# Nanobody variants against Na(+)-translocating NADH-quinone reductase subunit B

The target is Na(+)-translocating NADH-quinone reductase subunit B from Pseudoalteromonadaceae, or possibly one domain of it.

Target sequence: MKHRLSHLNFNDIEIPEVNIHSFEMGDYLLEVDYNDHKGYVFDDQDNIVKFRNVTQVKEALNECRVKHAYLVHQSAYDEMCGGAEGNSSELKIELNFKH

Starting nanobody, numbered sequentially rather than by an antibody scheme: QVQLVQSGGGLVQAGGSLRLSCAASVRMSYILAIGWYRQAPGKQRELVADIIRPGSKDYADSGKGRFTISRDNAKNTVYLQMNRLKPEDTAVYYCHANLSSLLGNSAWGQGTQVTVSS

A model of the two together, with the target as the first chain:
């Protein structure tokens, strides 16, 4: 199931987990765990929402509460192959998203 | 500028199988998400399945357990294997890719008719 950005950024919403996926080509994708579903965030035109940096993600989620947020990055090889689960090249760092 | 060329599809009896293909004109490293949507006449376009980097797969409930999405990075191609087809699967199927910001926003394939007779 896809999450919609237009449905998330409200002051009565708390998102338990946000994962910001950073890619070598400079794109950042937003994945959220919300309503017992973990999924990527899309716009209303079925396009995945793309960010240039973490700050843009924070701004897009500036009205809701985010309990835990992570920056996740994998090497370009892992990104292309899609296969290297949990290997030493993955980086995951917890971020501060509190309002 | 990015082209998605679809193949497969056609007429099949209920209970049959089809495999759809979608070949991209760019390497998979430039594609953030790729998959299929479908639209039956008079209905809204709906997700069927997609692959989102690094490899997460998502399936709509209507095809879950019957449809399998896969990709072959060497061929820049994504496949949708559709098994146990039902008349309600009849639709035009469109390949859709979300691109790296370096290349643009998104691209759509030309569409492939799938018709499932009872």
């Amino acid at each position: 199931m896809k999450h919609r950005l237009s449905h998330l950024n409200f002051n009565d919403i708390e998102i338990p987990e946000v994962n910001i996926h950073s890619f070598e080509m400079g794109d950042y994708l937003l994945e959220v765990d919300y309503n017992d579903h973990k999924g990527y965030v899309f716009d209303d035109q079925d396009n995945i929402v793309k960010f240039r940096n973490v700050t843009q993600v924070k701004e897009a989620l500036n009205e809701c509460r985010v309990k835990h947020a992570y920056l996740v990055h994998q090497s370009a090889y892992d990104e292309m192959c899609g296969g290297a689960e949990g290997n030493s090249s993955e980086l995951k760092i917890e971020l501060n998203f509190k309002h | 500028q990015v082209q998605l060329v679809q193949s497969g599809g056609g007429l099949v009896q209920a209970g049959g199988s089809l495999r759809l293909s979608c070949a991209a004109s760019v390497r998979m490293s430039y594609i953030l998400a790729i998959g299929w949507y479908r639209q039956a006449p008079g209905k809204q376009r709906e997700l069927v399945a997609d692959i989102i980097r690094p490899g997460s797969k998502d399936y709509a409930d209507s095809g879950k357990g019957r449809f399998t999405i896969s990709r072959d990075n060497a061929k820049n191609t994504v496949y949708l294997q559709m098994n146990r087809l039902k008349p309600e699967d009849t639709a035009v199927y469109y390949c859709h890719a979300n691109l790296s910001s370096l290349l643009g926003n998104s691209a759509w394939g030309q569409g492939t008719q799938v018709t499932v007779s009872s």

Nothing here has been assayed; all structures and effects on binding are model predictions.

## 1. N98E and L102G

Compared with the starting nanobody, which is the first template, the CDR3 swaps N98E and L102G produce looser predicted binding. Binder N98 rests against target N47 and I48 and hydrogen bonds to the I48 backbone. The longer glutamate keeps only the I48 packing and forms a salt bridge with target K50, while glycine at 102 gives up contact with target M25. Binder Y37, R45 and H96 also lose contacts around target D46 and N47. The new salt bridge apparently cannot offset these losses, and the template stands.

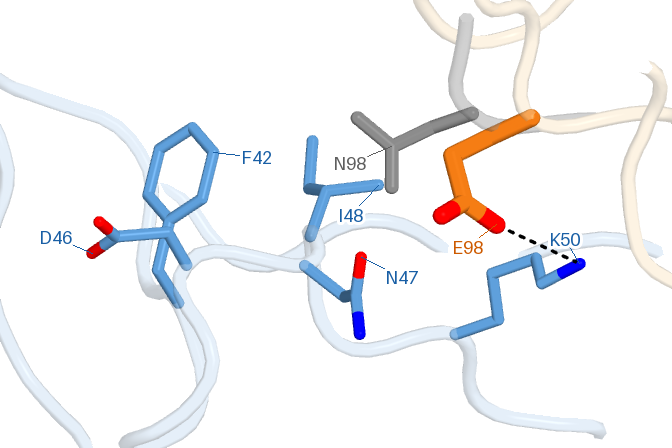
N98E near target N47, I48 and K50, with the old side chain in gray, the new one in orange and target residues in blue. Throughout, dashed lines are the polar contacts of just the one model drawn; the text goes by what most predictions agree on, which may be fewer bonds.

## 2. I52E and N98H

What I52E in CDR2 and N98H in CDR3 produce is essentially unaltered predicted binding. Binder I52 lies against target Y40 and F42, whereas glutamate contacts G39 and Y40, hydrogen bonds to the Y40 backbone and pairs with K2. Histidine at 98 loses the backbone hydrogen bond and sits against target F42 and I48. The binder shifts, exchanging CDR1 contacts with target M25, D27 and K50 for one with F23. Gains and losses seem to cancel, and the template is unchanged.

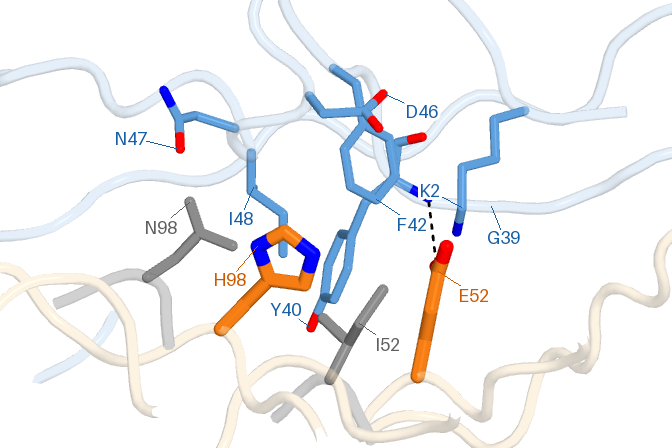
I52E and N98H with target K2, Y40, F42 and I48.

## 3. S100D and S101Y

Swapping S100D and S101Y into CDR3 is predicted to leave the nanobody a much weaker binder. In the template, both serines hydrogen bond to target D27. The variant cannot be placed reliably, so its contacts are unknown. Aspartate may be repelled by D27, and tyrosine may fit poorly, but the effects cannot be separated. Neither swap is kept.

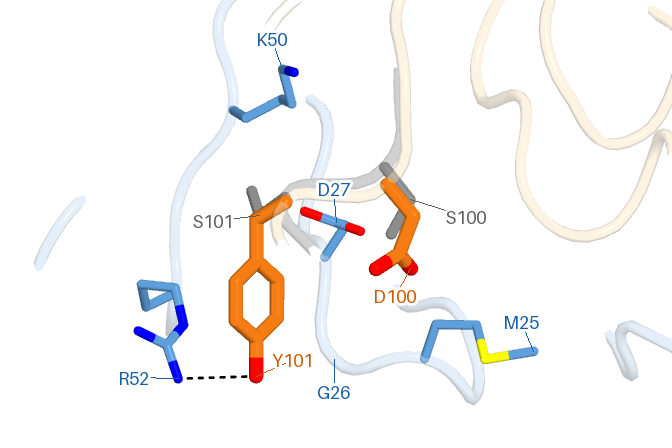
S100D and S101Y with target M25, D27 and R52.

## 4. G104T and N105Y

With G104T and N105Y in CDR3, predicted binding goes down. Binder G104 and N105 hydrogen bond through their backbones to target K50, and neither replacement maintains a target contact. Glycine and asparagine tolerate unusual backbone angles, so the swaps may disfavor the loop shape that reaches the lysine. The template is retained.

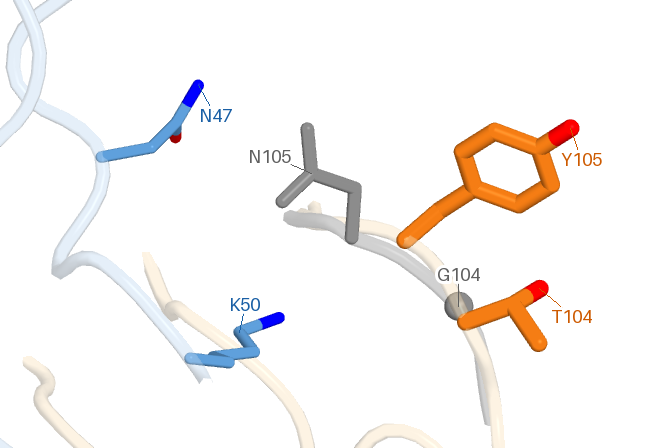
G104T and N105Y with target N47 and K50.

## 5. Y30F and L99D

Y30F in CDR1 together with L99D in CDR3 is likely detrimental to binding in the model. Phenylalanine contacts target M25 as the tyrosine does. Aspartate preserves the backbone hydrogen bond from position 99 to target K50 and adds a salt bridge, but binder N105 loses its own bond to that lysine. The aspartate may compete for K50 rather than add to the interface, although Y30F could also contribute. Both swaps are dropped.

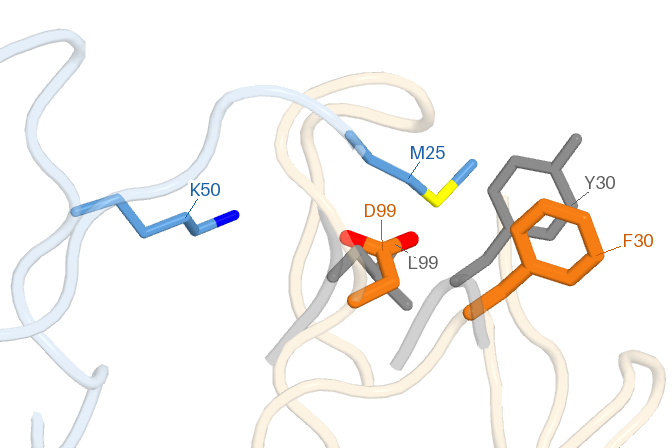
Y30F and L99D with target M25 and K50.

## 6. S29R, P54N and L99E

S29R, P54N and L99E produce tighter predicted binding than the template. In CDR1, S29 only grazes target M25, while arginine forms a salt bridge with target E24. In CDR2, P54 contacts target Q74, while asparagine lies against F23 and hydrogen bonds to Y40. In CDR3, glutamate keeps the backbone bond to target K50. Binder A33 gains contact with target I48, and binder I52 loses target F42. The added polar interactions plausibly explain the gain, though no swap is isolated. This design becomes the template.

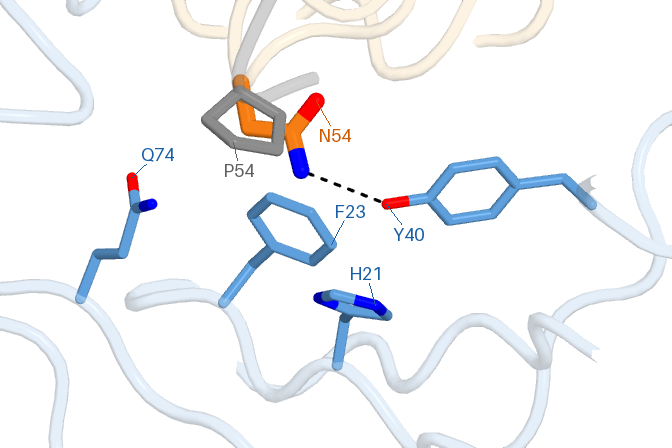
P54N with target H21, F23, Y40 and Q74.

## 7. Y30F, N98K and G104S

What Y30F, N98K and G104S produce is far weaker predicted binding. In the template, these positions engage target M25, N47 and I48, and K50, respectively. No dependable binding geometry emerges for the variant. Lysine at 98 would bring positive charge near target K50, and serine at 104 could restrict the CDR3 backbone, but both explanations are inferences. The template stays.

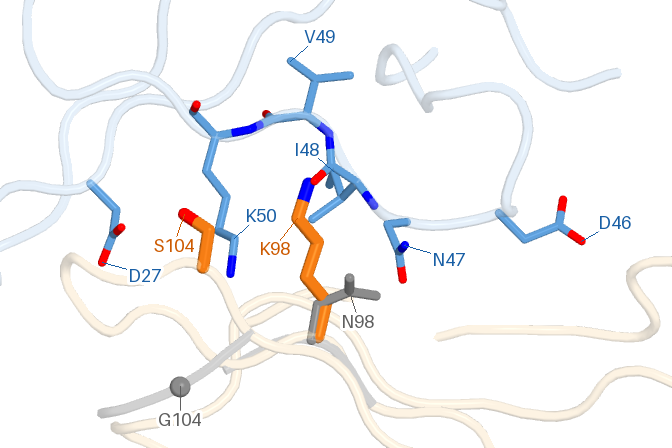
N98K and G104S, laid onto the earlier design's pose, with target N47, I48 and K50.

## 8. R29Q and I52V

Introducing R29Q and I52V is expected to make the nanobody a much weaker binder. Neutral glutamine loses the CDR1 salt bridge with target E24 and rests against M25 instead. Valine, one carbon smaller than isoleucine, still contacts target Y40 from CDR2. The lost charge pair and reduced bulk may both matter, but the contacts do not fully explain so large a drop. The swaps are discarded.

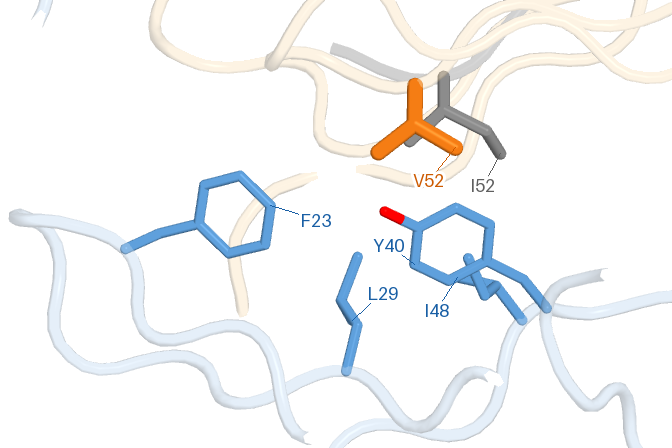
I52V with target F23, L29, Y40 and I48.

## 9. Y30R, I52L and D58N

With Y30R, I52L and D58N, computed binding falls sharply. Binder Y30 covers target M25 and binder I52 meets target Y40, while D58 in CDR2 only brushes target M1. The variant has no reliable bound structure. Replacing an aromatic ring with a charged group beside methionine, or moving the side-chain branch beside Y40, could disturb nonpolar packing. The template is unchanged.

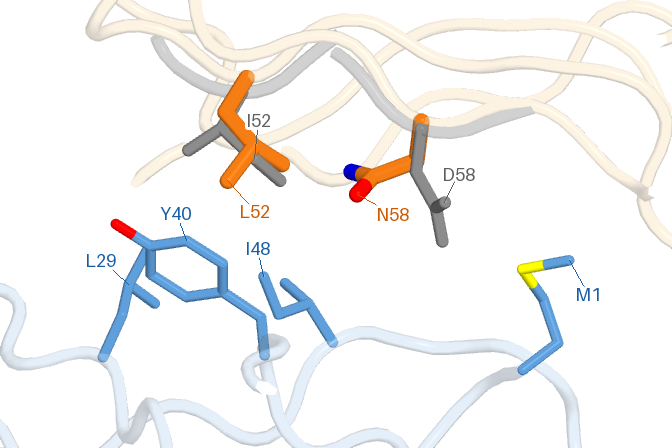
I52L and D58N, laid onto the earlier design's pose, with target M1, L29, Y40 and I48.

## 10. N54A, S56T and D58E

The CDR2 swaps N54A, S56T and D58E are predicted to be detrimental to binding. Alanine loses the asparagine's contact with target F23 and its hydrogen bond to Y40, leaving only marginal contact with Q74, G82 and G83. Positions 56 and 58, previously peripheral, now engage target Y40, threonine by packing and glutamate by a hydrogen bond to its backbone. These additions apparently do not replace what N54 provides, and the template stands.

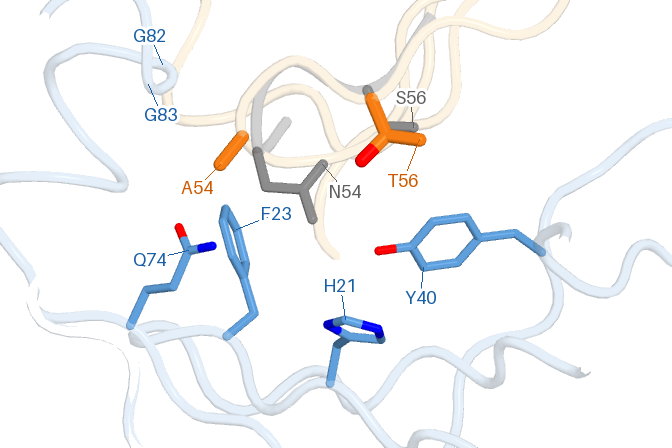
N54A and S56T with target F23, Y40 and Q74.

## 11. N98D and E99P

N98D and E99P in CDR3 produce tighter modelled binding than the template. Aspartate is nearly the same shape as asparagine and keeps its contacts with target N47 and I48, including the hydrogen bond to the I48 backbone. Proline retains the backbone bond to target K50, and binder S100 gains contact with target M25. With so little change in contacts, the cause is uncertain, but proline may hold the loop in its bound shape. Both swaps enter the template.

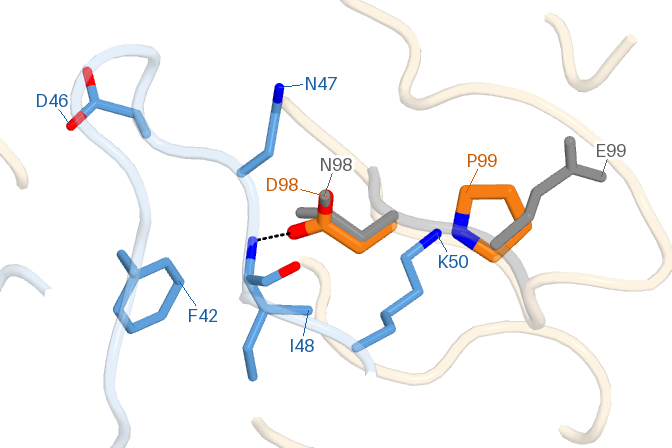
N98D and E99P with target N47, I48 and K50.

## 12. L32K, G55D and L102F

What L32K, G55D and L102F produce is much weaker predicted binding. Binder L32 in CDR1 sits among target F23, D27, L29 and K50. Binder L102 contacts target M25, and G55 in CDR2 has no lasting target contact. The variant's placement is too uncertain to interpret. Lysine in a partly nonpolar site beside target K50 is a plausible cause, although the other swaps may contribute. None is kept.

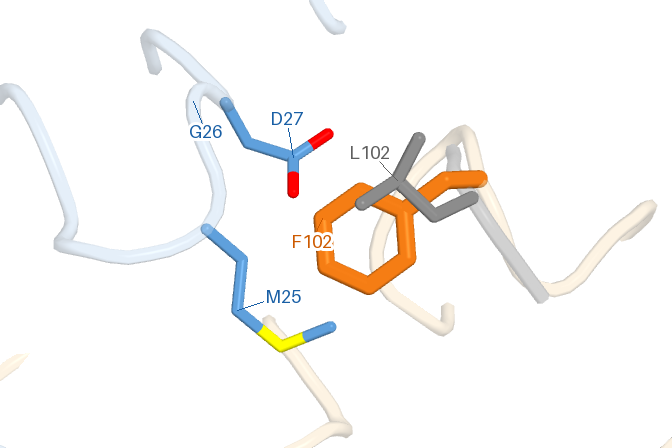
L102F, laid onto the earlier design's pose, with target M25, G26 and D27.

## 13. D58E and S100N

Swapping in D58E and S100N is predicted to leave the nanobody about as good a binder. D58 in CDR2 makes no persistent contact in this template, whereas the longer glutamate reaches target H37 and hydrogen bonds to it. In CDR3, asparagine loses the serine's hydrogen bond to target D27 and only skims M25, D27 and K50. The gain and loss may balance, and the template is retained.

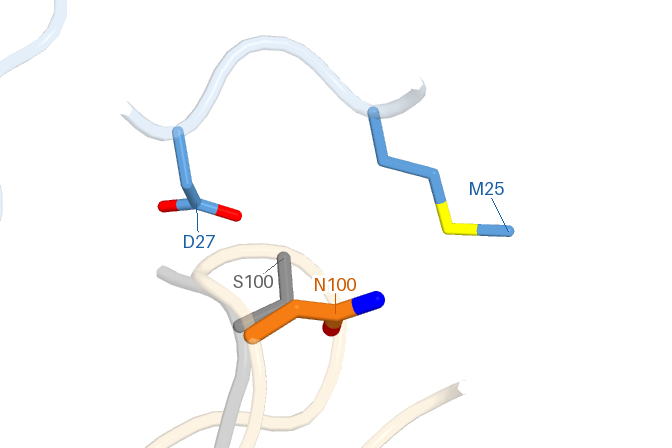
S100N with target M25 and D27.

## 14. L32F and D98T

With L32F and D98T, predicted binding goes down steeply, and no trustworthy complex is obtained. Phenylalanine may be too bulky for the leucine's site between target F23, D27, L29 and K50. Threonine branches close to the backbone and may not reproduce the aspartate's hydrogen bond to target I48. Either could be responsible, and both are dropped.

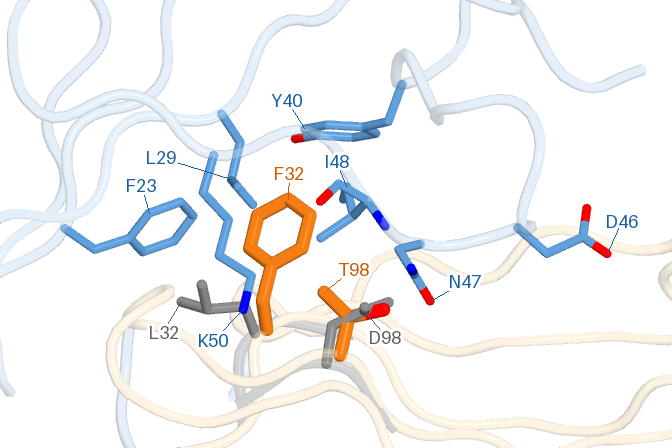
L32F and D98T, laid onto the earlier design's pose, with target F23, L29, I48 and K50.

## 15. H96Q and D98I

H96Q with D98I in CDR3 is expected to be strongly detrimental to binding. In the template, H96 lies against target N47 and hydrogen bonds to it, while D98 contacts target N47 and I48. The model gives no dependable arrangement for the variant. Isoleucine has no hydrogen-bonding side chain and glutamine lacks the histidine's ring, so the pair probably disrupts the fit to this target loop. The template stays.

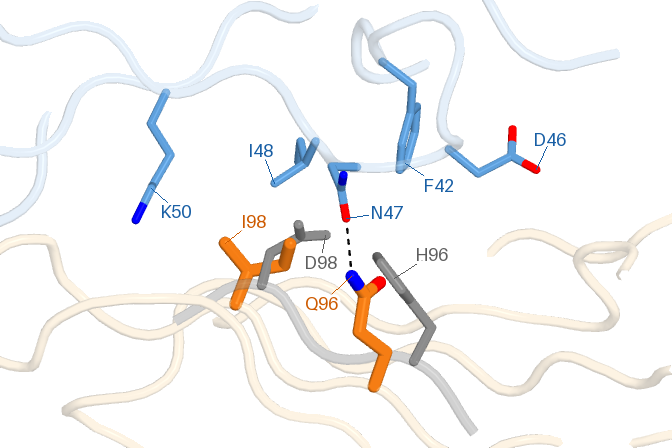
H96Q and D98I with target D46, N47 and I48.

## 16. R53L and S101H

R53L in CDR2 and S101H in CDR3 produce tighter predicted binding than the template. Leucine gives up the arginine's salt bridge with target E79 but stays in contact with E79 and F23. Histidine preserves the serine's hydrogen bonding to target D27, lays its ring against target G26, D27 and R52, and also hydrogen bonds to R52. This broader contact is a plausible source of the gain, although the swaps are not tested separately. The design becomes the template.

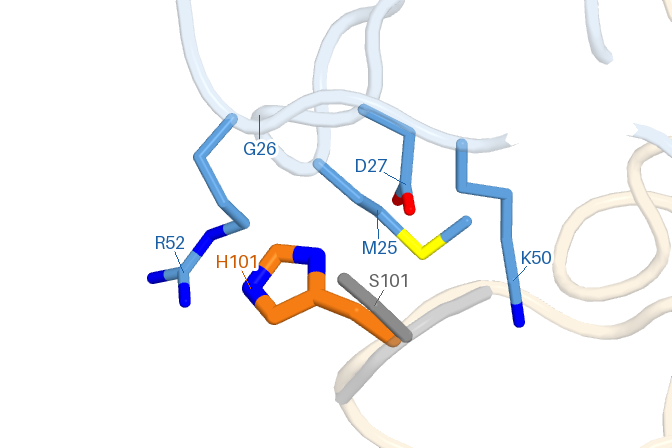
S101H with target G26, D27 and R52.

## 17. I52Q and L53F

What I52Q and L53F in CDR2 produce is far weaker predicted binding. Glutamine still contacts target Y40. Phenylalanine keeps the leucine's contact with target F23 but leaves E79 for H21, L29 and Y40. The binder shifts, and its N54 loses target F23. The larger ring may displace the loop, or glutamine may be a poorer partner for Y40. Neither swap is kept.

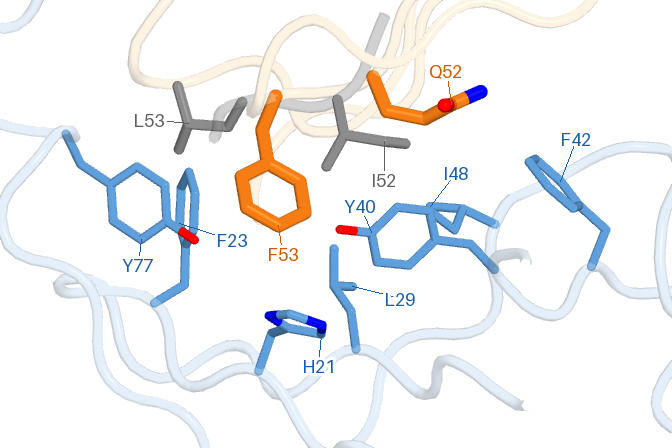
I52Q and L53F with target H21, F23, L29 and Y40.

## Final design

Design 16 is the best overall, with a confidently modelled interface and far stronger predicted binding than the start. It carries S29R, R53L, P54N, N98D, L99P and S101H.

Final sequence: QVQLVQSGGGLVQAGGSLRLSCAASVRMRYILAIGWYRQAPGKQRELVADIILNGSKDYADSGKGRFTISRDNAKNTVYLQMNRLKPEDTAVYYCHADPSHLLGNSAWGQGTQVTVSS

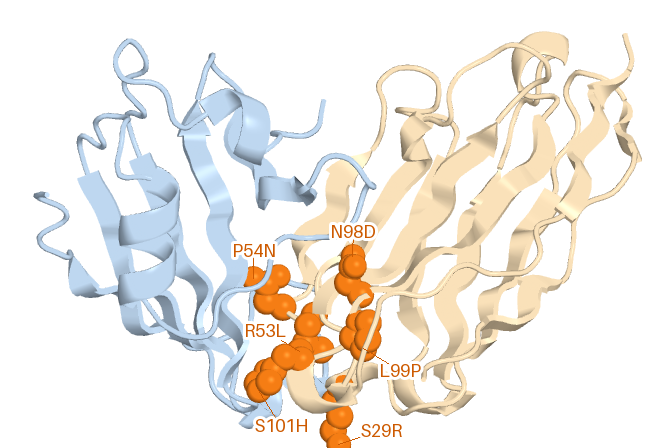
The final complex, with the target in pale blue, the binder in pale orange and side chains that differ from the start as orange spheres.

## What the predictions favor

Every design combines swaps, so preferences at single positions are inferred.

On the target strands bearing F23, L29 and Y40, the predictions favor medium aliphatic side chains at binder 32, 52 and 53, and a hydrogen-bonding asparagine at 54. Glutamate at 52 is tolerated in a shifted complex. Binder Y30 and L102 cover target M25. Binder R29 arrives with a salt bridge to target E24, though this is not among the final contacts.

Along target D46 to K50, the predictions favor histidine at binder 96, a short aspartate or asparagine at 98, and proline at 99, whose backbone bonds to K50. Framework Y37, R45 and L47 support the interface at target K2 and D46. Around target D27 and R52, the favored binder pair is a small hydrogen-bonding serine at 100 and histidine at 101.

The predictions argue against lysine or phenylalanine at binder 32, lysine or beta-branched residues at 98, combining aspartate at 100 with tyrosine at 101, and replacing G104 and N105 together. They also disfavor gaining a salt bridge to target K50 at the expense of existing hydrogen bonds.